Client: A histidine near the end of a helix marks the site on my target, a DUF5615 domain-containing protein from Rhizobium rhizogenes.

The target reads: MKLLVDECLSPQLAQRARDAGFGESSHVTWMNKAGWKDWELKGFILEGDWTFVTINSVDFRGPRSNPGSSGEYAGVDLHAGLICFNAPDGIRRDAQLEMLDAAIQIIEEHGGEIINMLIEVTLEDDGIEAQIFSLPPQELD

My starting minibinder reads: QLSLDFLDLESFLLLFKQALKYLKRLIEKEKKKPDGESKRLIKRLKRAIKRLEERIEIIKKKIAQ

Predicted starting complex, target first:
Amino acid sequence: MKLLVDECLSPQLAQRARDAGFGESSHVTWMNKAGWKDWELKGFILEGDWTFVTINSVDFRGPRSNPGSSGEYAGVDLHAGLICFNAPDGIRRDAQLEMLDAAIQIIEEHGGEIINMLIEVTLEDDGIEAQIFSLPPQELD
Amino acid sequence: QLSLDFLDLESFLLLFKQALKYLKRLIEKEKKKPDGESKRLIKRLKRAIKRLEERIEIIKKKIAQ
């Protein structure tokens, strides 16, 4: 698994992912994709089997109440996972690192794959909440 | 602070099984299309299905411990 970190997040997240064992992880600016439109970046993400990390959650998974109903991952049938940070703009780098660590902990505790899954990471007062869902959403049988 | 009780192993197994069911249905649909239209997607689907099957077996072993 390899993480691609969105342009608005710190490049230190890519290095943290590498240090955690995801050695091919990178940042959008390191891949010469800075300033790409979301639809162009989506094509690159999907073709490369990247696990994508973003704070622009609505642009990628749509409204939080109905993930996949809109945004760039709407209608995507196969992806290597989407990690959405939920917090006010201007999250300090240390908080971003803690949020990434929480997502990695979920991934590692459950075997290192999040194919067709969405991790929502939410910054709270004294802690970080992380939740995982199917994307596209699936009904429980 | 992240809790281990956030998602138990049984619930995570269900998420992997749901993804596997979805991708197995998709690959069967793509195989019915004319030659060349879906070859790259079918190859990606085969790899993803294999990885999901491996994950499901690992989780089943953890549950049995």
């Amino acid at each position: 698994m390899k993480l691609l970190v969105d342009e608005c997040l710190s490049p230190q997240l890519a290095q943290r992912a590498r240090d955690a064992g995801f050695g091919e992880s990178s940042h959008v600016t390191w891949m010469n994709k800075a300033g790409w439109k979301d639809w162009e970046l989506k094509g690159f993400i999907l073709e490369g089997d990247w696990t994508f990390v973003t704070i622009n959650s609505v642009d990628f998974r749509g409204p939080r109440s109905n993930p996949g109903s809109s945004g760039e991952y709407a209608g995507v049938d196969l992806h290597a996972g989407l990690i959405c940070f939920n917090a006010p703009d201007g999250i300090r780098r240390d908080a971003q690192l803690e949020m990434l660590d929480a997502a990695i902990q979920i991934i590692e505790e459950h075997g290192g794959e999040i194919i067709n899954m969405l991790i929502e990471v939410t910054l709270e007062d004294d802690g970080i909440e992380a939740q995982i869902f199917s994307l596209p959403p699936q009904e429980l049988d | 602070q992240l809790s281990l009780d956030f998602l138990d192993l049984e619930s995570f197994l269900l998420l992997f099984k749901q993804a596997l069911k979805y991708l197995k249905r998709l690959i069967e649909k793509e195989k019915k299309k004319p030659d060349g239209e879906s070859k790259r997607l079918i190859k990606r689907l085969k790899r993803a299905i294999k990885r999901l099957e491996e994950r499901i077996e690992i989780i089943k072993k953890k549950i049995a411990q």

Consultant: Every structure and effect here is computed, and none is measured. Substituted residues are the binder's; the partners they touch are the target's.

Client: Binder Phe16 rests on target Glu113 and Met117, while Gln18 hydrogen-bonds to Ser134 and the Glu139 backbone. Does Phe16Leu/Gln18Glu improve binding?

Consultant: No, a regression is predicted. Neither new residue holds a steady contact. Leucine may lack reach, and the target's acidic Glu139 may repel glutamate.

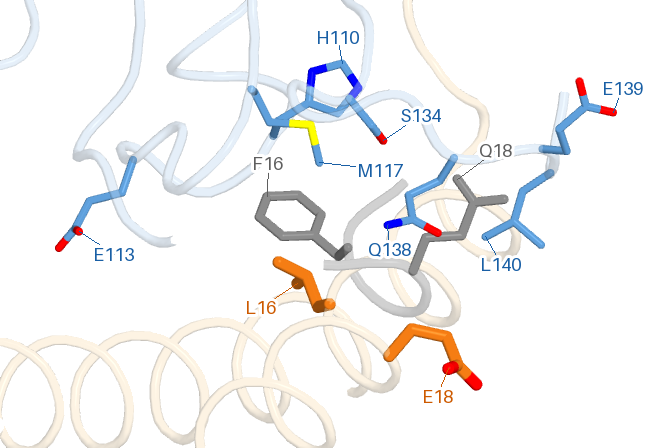
Phe16Leu/Gln18Glu near Glu113, Met117 and Ser134, with old side chains gray, new ones orange and target residues blue. Here and below, any dashes link polar atoms that lie close in one sampled model; the text goes by what most predictions agree on, which may be fewer bonds.

Client: Leu2 grazes Ile128, and Ala48 sits against Ile115. I need to at least equal the running best. Does Leu2Asn/Ala48Phe clear that bar?

Consultant: Yes, a predicted match. Asn2 stays peripheral, while Phe48 adds Asp49, Leu78 and Ala80, so extra contact need not pay.

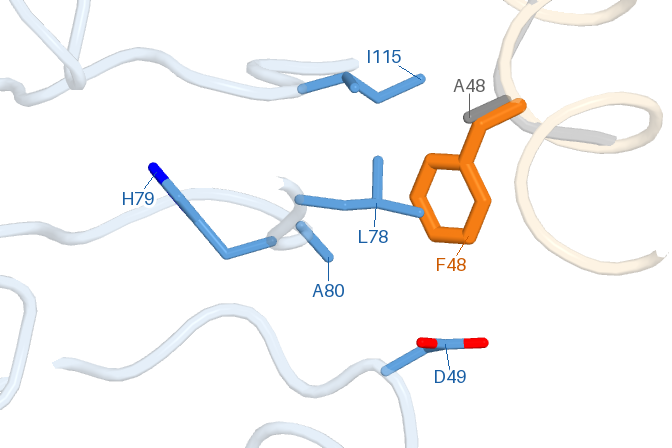
Ala48Phe beside target Asp49, Leu78 and Ile115.

Client: Phe6 leans on Ile106, and Ala48 on Ile115. Would Phe6Ile/Ala48Lys help or hurt?

Consultant: Hurt badly, by prediction. No reliable binding arrangement emerges, so contacts cannot say which substitution is responsible.

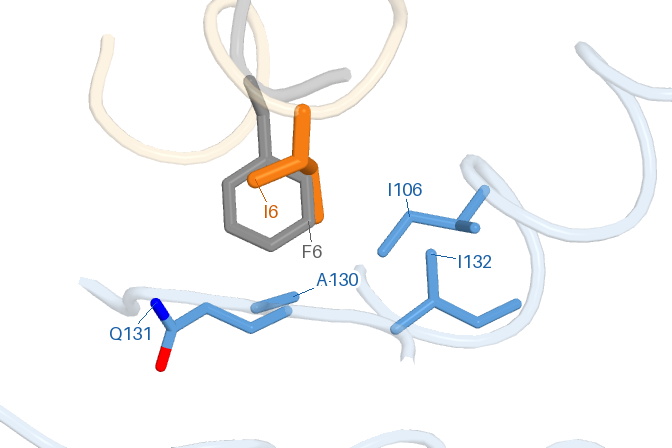
Phe6Ile overlaid on the earlier pose, near target Ile106 and Ile132.

Client: Phe12 touches His110 and Ile132. Arg44 pairs with Asp49, bonds to the Leu46 backbone and lies against Leu78. Is Phe12Leu/Arg44Ala an improvement?

Consultant: No, predicted binding weakens. Leu12 keeps only His110, and Ala44 merely brushes Leu78. Lost nonpolar packing and lost charge pairing could both matter.

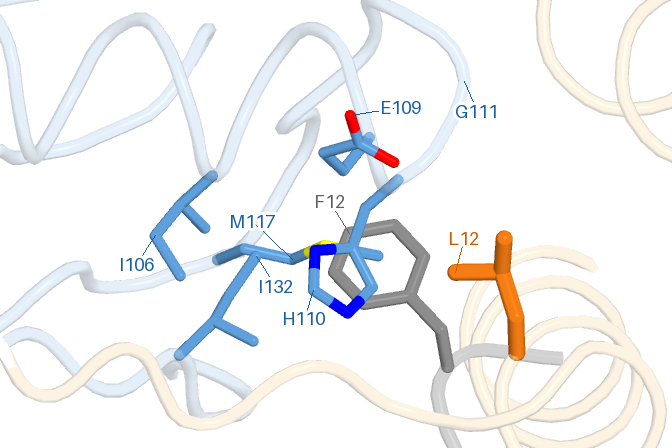
Phe12Leu beside target His110 and Ile132.

Client: Leu14 has no steady partner, unlike Arg44 with Leu46, Asp49 and Leu78. Does Leu14Gln/Arg44Tyr measure up to the running best?

Consultant: No, it is predicted to fall far short. Gln14 skims Leu140, and Tyr44 skims Leu78. An uncharged ring cannot replace the salt bridge, which plausibly contributes.

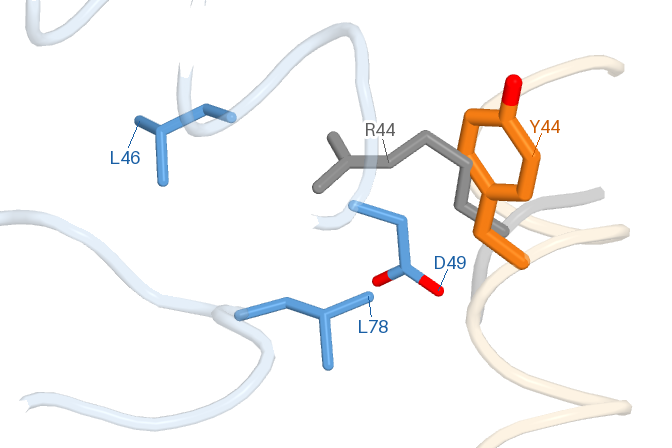
Arg44Tyr near target Leu46, Asp49 and Leu78.

Client: Leu23 and Arg44 both contact Leu78. Would Leu23Phe/Arg44Leu help or hurt?

Consultant: The prediction is serious harm, with no dependable placement on the target. Losing arginine is again a suspect, though Phe23 cannot be excused.

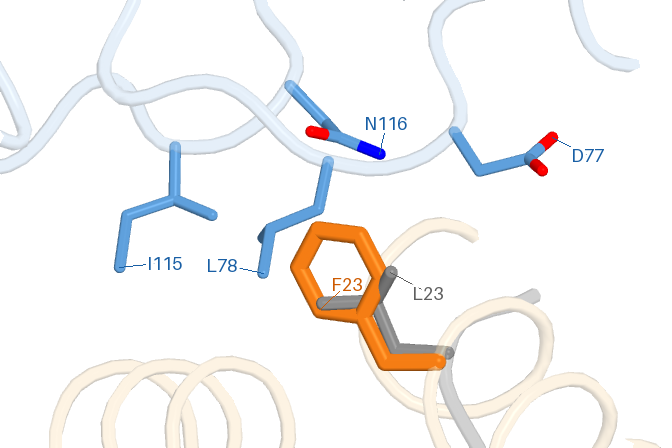
Leu23Phe overlaid on the earlier pose, near target Asp77 and Leu78.

Client: Phe6 meets Ile106, and Phe12 meets His110 and Ile132. Does Phe6Trp/Phe12Leu bind better?

Consultant: No, a large regression is predicted. Trp6 lies on Glu109 instead, and Leu12 retains only His110. Both isoleucine contacts go, suggesting that phenylalanine fits this nonpolar patch better.

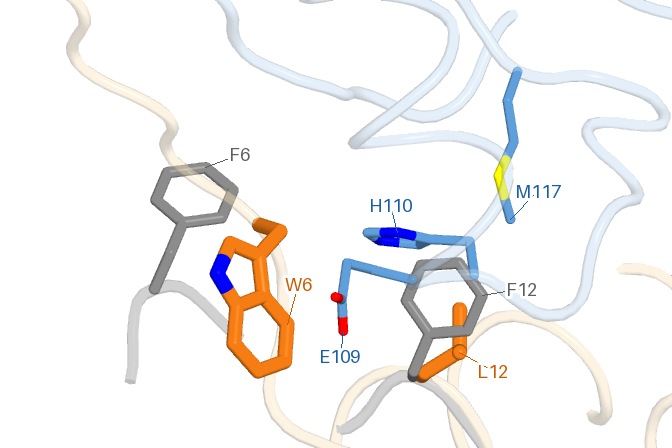
Phe6Trp/Phe12Leu near target Glu109 and His110, with the old binder overlaid on the new pose.

Client: Phe16 covers Glu113 and Met117, and Leu45 touches Leu78. Does Phe16Tyr/Leu45Ala reach the bar?

Consultant: Yes, it is predicted to surpass it, and becomes the running best. Tyr16 keeps the ring's packing and adds hydrogen bonds to the backbone of His110 and Glu113. Ala45 nearly leaves Leu78, which binder Leu41 picks up. The hydroxyl is the likely benefit, though the substitutions are not separated.

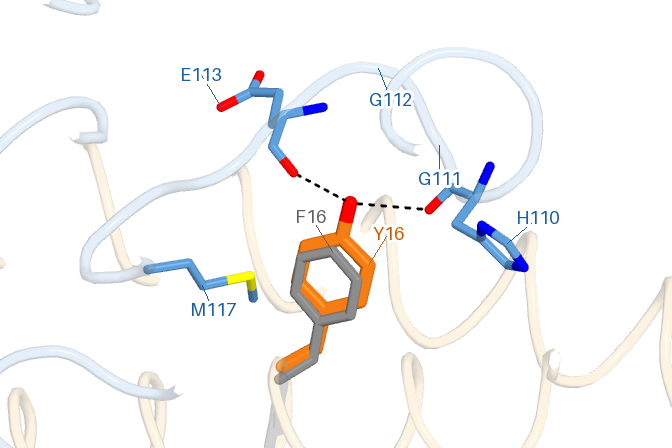
Phe16Tyr beside target His110, Glu113 and Met117.

Client: On that new background, Leu2 rests on Ile128 and Asp8 grazes His110. Would Leu2Tyr/Asp8Asn help or hurt?

Consultant: Neither, in the prediction. Tyr2 brushes Gln105 and Ile128, and Asn8 still grazes His110. These loop positions seem to contribute little.

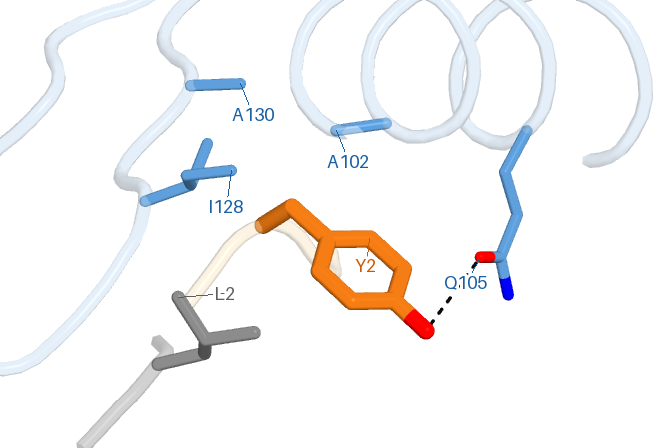
Leu2Tyr near target Gln105 and Ile128, with the old binder overlaid on the new pose.

Client: Gln18 bonds to Ser134 and touches Gln138, while Ala48 meets Ile115. Is Gln18Arg/Ala48Ser an improvement?

Consultant: No; predicted binding is neither better nor worse. Arg18 keeps Gln138 and Ser48 keeps Ile115, so the lost Ser134 bond looks dispensable.

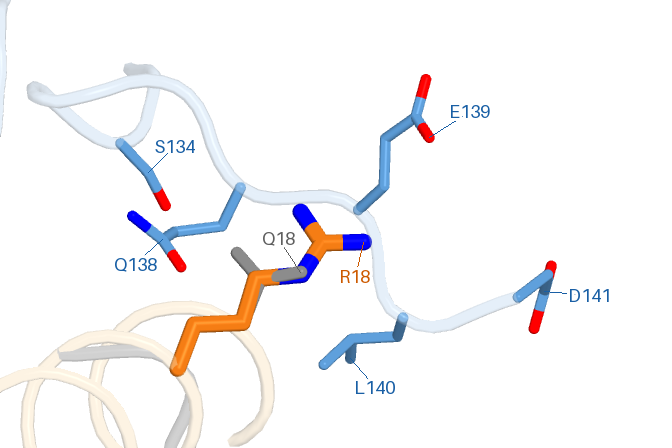
Gln18Arg near target Ser134 and Gln138.

Client: Leu52 contacts Ile115. Arg55 lies against Gly111 and Glu113, bonding to the glycine's backbone. Is Leu52Phe/Arg55Tyr at least as good as the running best?

Consultant: No, it is expected to fall short. Phe52 keeps Ile115, Tyr55 shifts toward Glu109 and His110, and binder Phe12 and Leu15 both lose Ile132. The added rings may pry the first helix out of position.

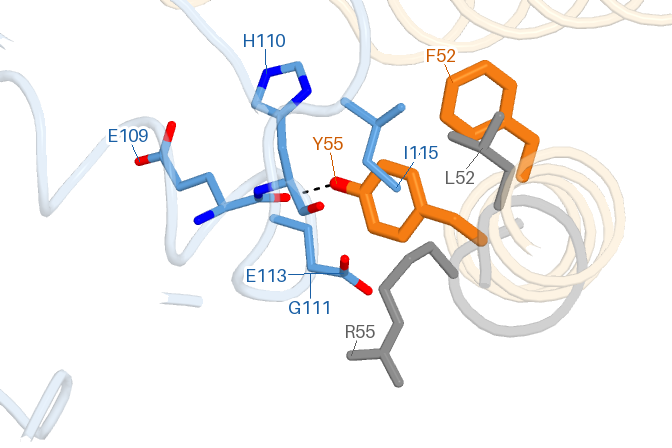
Leu52Phe/Arg55Tyr near target His110, Gly111 and Ile115.

Client: Leu26 touches Asp77, and Arg55 spans Gly111 and Glu113. Would Leu26Phe/Arg55Glu help or hurt?

Consultant: Neither, as modelled. Both keep those partners, and Glu55 bonds to the Gly112 backbone. Positive charge at 55 appears unnecessary.

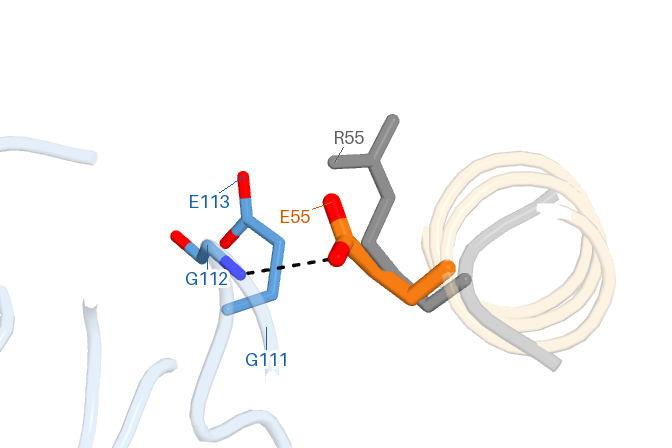
Arg55Glu beside target Gly111, Gly112 and Glu113.

Client: Leu15 lies across Met117, Ile132, Phe133 and Ser134, while Arg47 only grazes Asp49. Does Leu15Ile/Arg47Tyr improve matters?

Consultant: No, predicted binding holds level. Ile15 keeps all but Ser134, probably preserving the useful nonpolar packing, and Tyr47 finds no lasting partner.

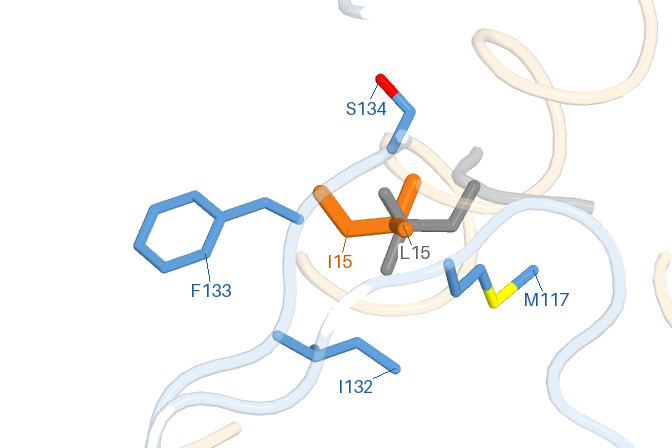
Leu15Ile against target Met117, Ile132 and Phe133.

Client: Arg51 forms a salt bridge with Glu113 and touches Ile115; Arg55 bonds to Gly111. Does Arg51Trp/Arg55Ile clear the bar?

Consultant: No, it misses widely in the prediction. Trp51 touches both partners without the bridge, Ile55 makes only glancing contact, and binder Leu52 loses Ile115. Bulky or branched side chains may sit poorly against this loop.

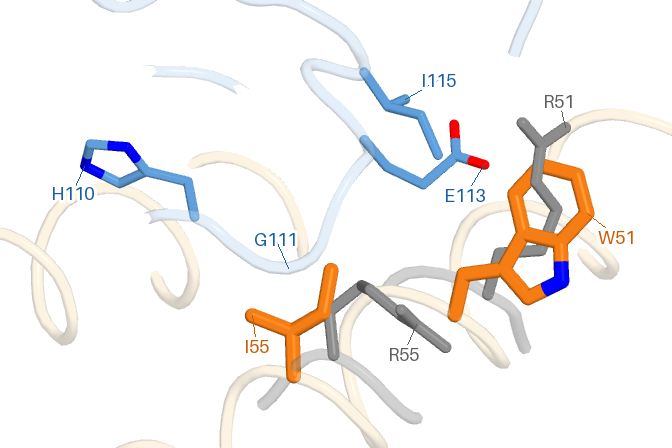
Arg51Trp/Arg55Ile near target Gly111, Glu113 and Ile115.

Client: Leu9 rests on His110, and Arg51 has its Glu113 bridge. Would Leu9Met/Arg51Gln help or hurt?

Consultant: Neither is predicted. Met9 loosens from His110, and Gln51 keeps only Ile115. Losing that bridge therefore seems insufficient to explain the previous step.

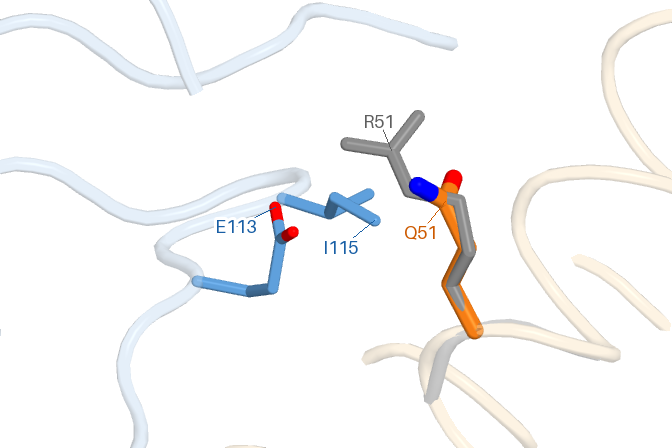
Arg51Gln near target Glu113 and Ile115.

Client: Asp5 touches Gln131 and the like-charged Glu129, while Lys62 bonds to the Glu109 backbone. Is Asp5Asn/Lys62His an improvement?

Consultant: No, computed binding is about the same. Asn5 keeps Gln131 without the repulsion, and His62 has no steady contact. The effects may be small or may cancel.

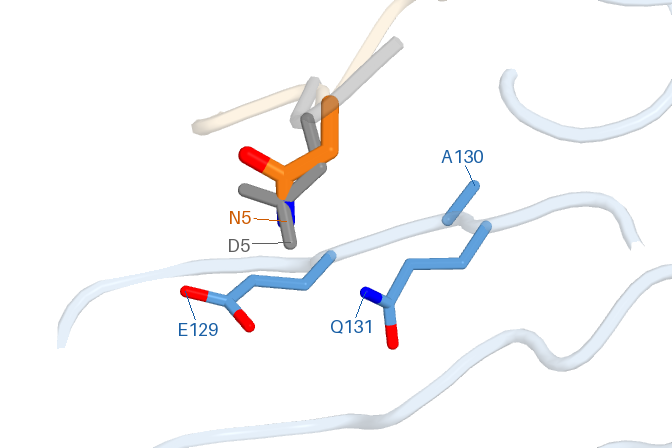
Asp5Asn near target Glu129 and Gln131.

Client: Ser11 has no stable partner, and Arg55 contacts Gly111 and Glu113. Does Ser11Val/Arg55Ala hold its own against the running best?

Consultant: Yes, it is predicted to surpass it and is carried forward. Val11 stays unengaged, while Ala55 keeps both partners without the hydrogen bond. Binder Tyr16 now bonds to the Gly111 backbone, and Ile58 settles against that glycine. A small side chain may let the helix approach more closely, although Val11 could contribute indirectly.

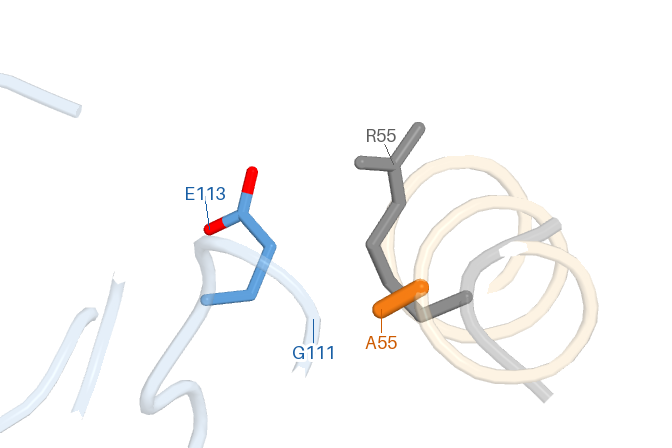
Arg55Ala beside target Gly111 and Glu113.

Client: Gln18 contacts Ser134 and Gln138, and Ala19 brushes Ile115 and Asn116. Would Gln18His/Ala19Gln help or hurt?

Consultant: Neither, by prediction. His18 moves to Leu140, while Gln19 bonds to Ser134 and the Asn116 backbone, perhaps just trading one polar contact for another.

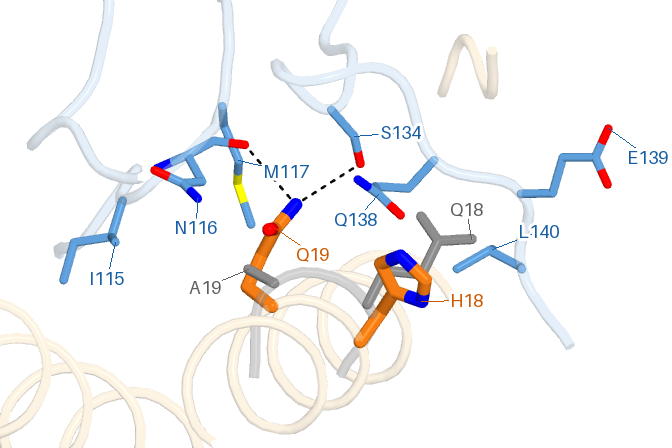
Gln18His/Ala19Gln near target Asn116, Ser134 and Leu140.

Client: Which design comes out best overall?

Consultant: The one carrying Ser11Val/Phe16Tyr/Leu45Ala/Arg55Ala, predicted to bind far better than the start, with a confidently modelled interface.

Its sequence is: QLSLDFLDLEVFLLLYKQALKYLKRLIEKEKKKPDGESKRLIKRAKRAIKRLEEAIEIIKKKIAQ

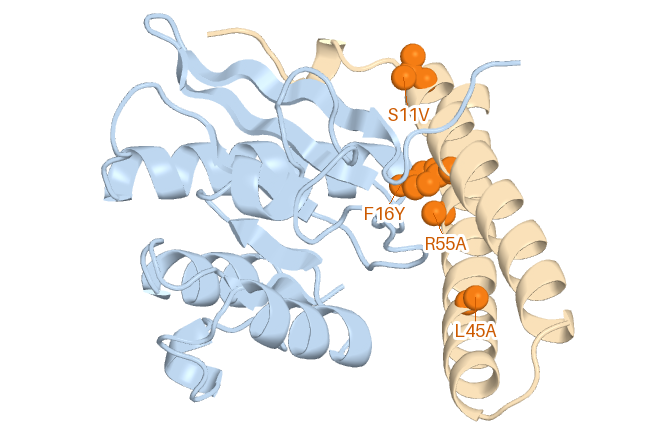
The final complex, with the target pale blue, the binder pale orange and side chains that differ from the start as orange spheres.

Client: What does this target want from a binder?

Consultant: The predictions favor nonpolar packing around the target's His110, Met117 and Ile132, supplied by binder Phe12 and by leucine or isoleucine at 15. They favor tyrosine at 16, bonding to the backbone around the target's Gly111 and Glu113, with a small residue at 55 nearby. Further along, they favor keeping Arg44 opposite the target's Asp49 and nonpolar cover for its Leu78 and Ile115. Binder positions 2, 18 and 48 accept several side chains.

They disfavor replacing Phe6, Phe12 or Arg44, and adding bulky pairs at 51 and 55 or at 52 and 55. Every substitution comes with a partner, so each single-position preference remains an inference.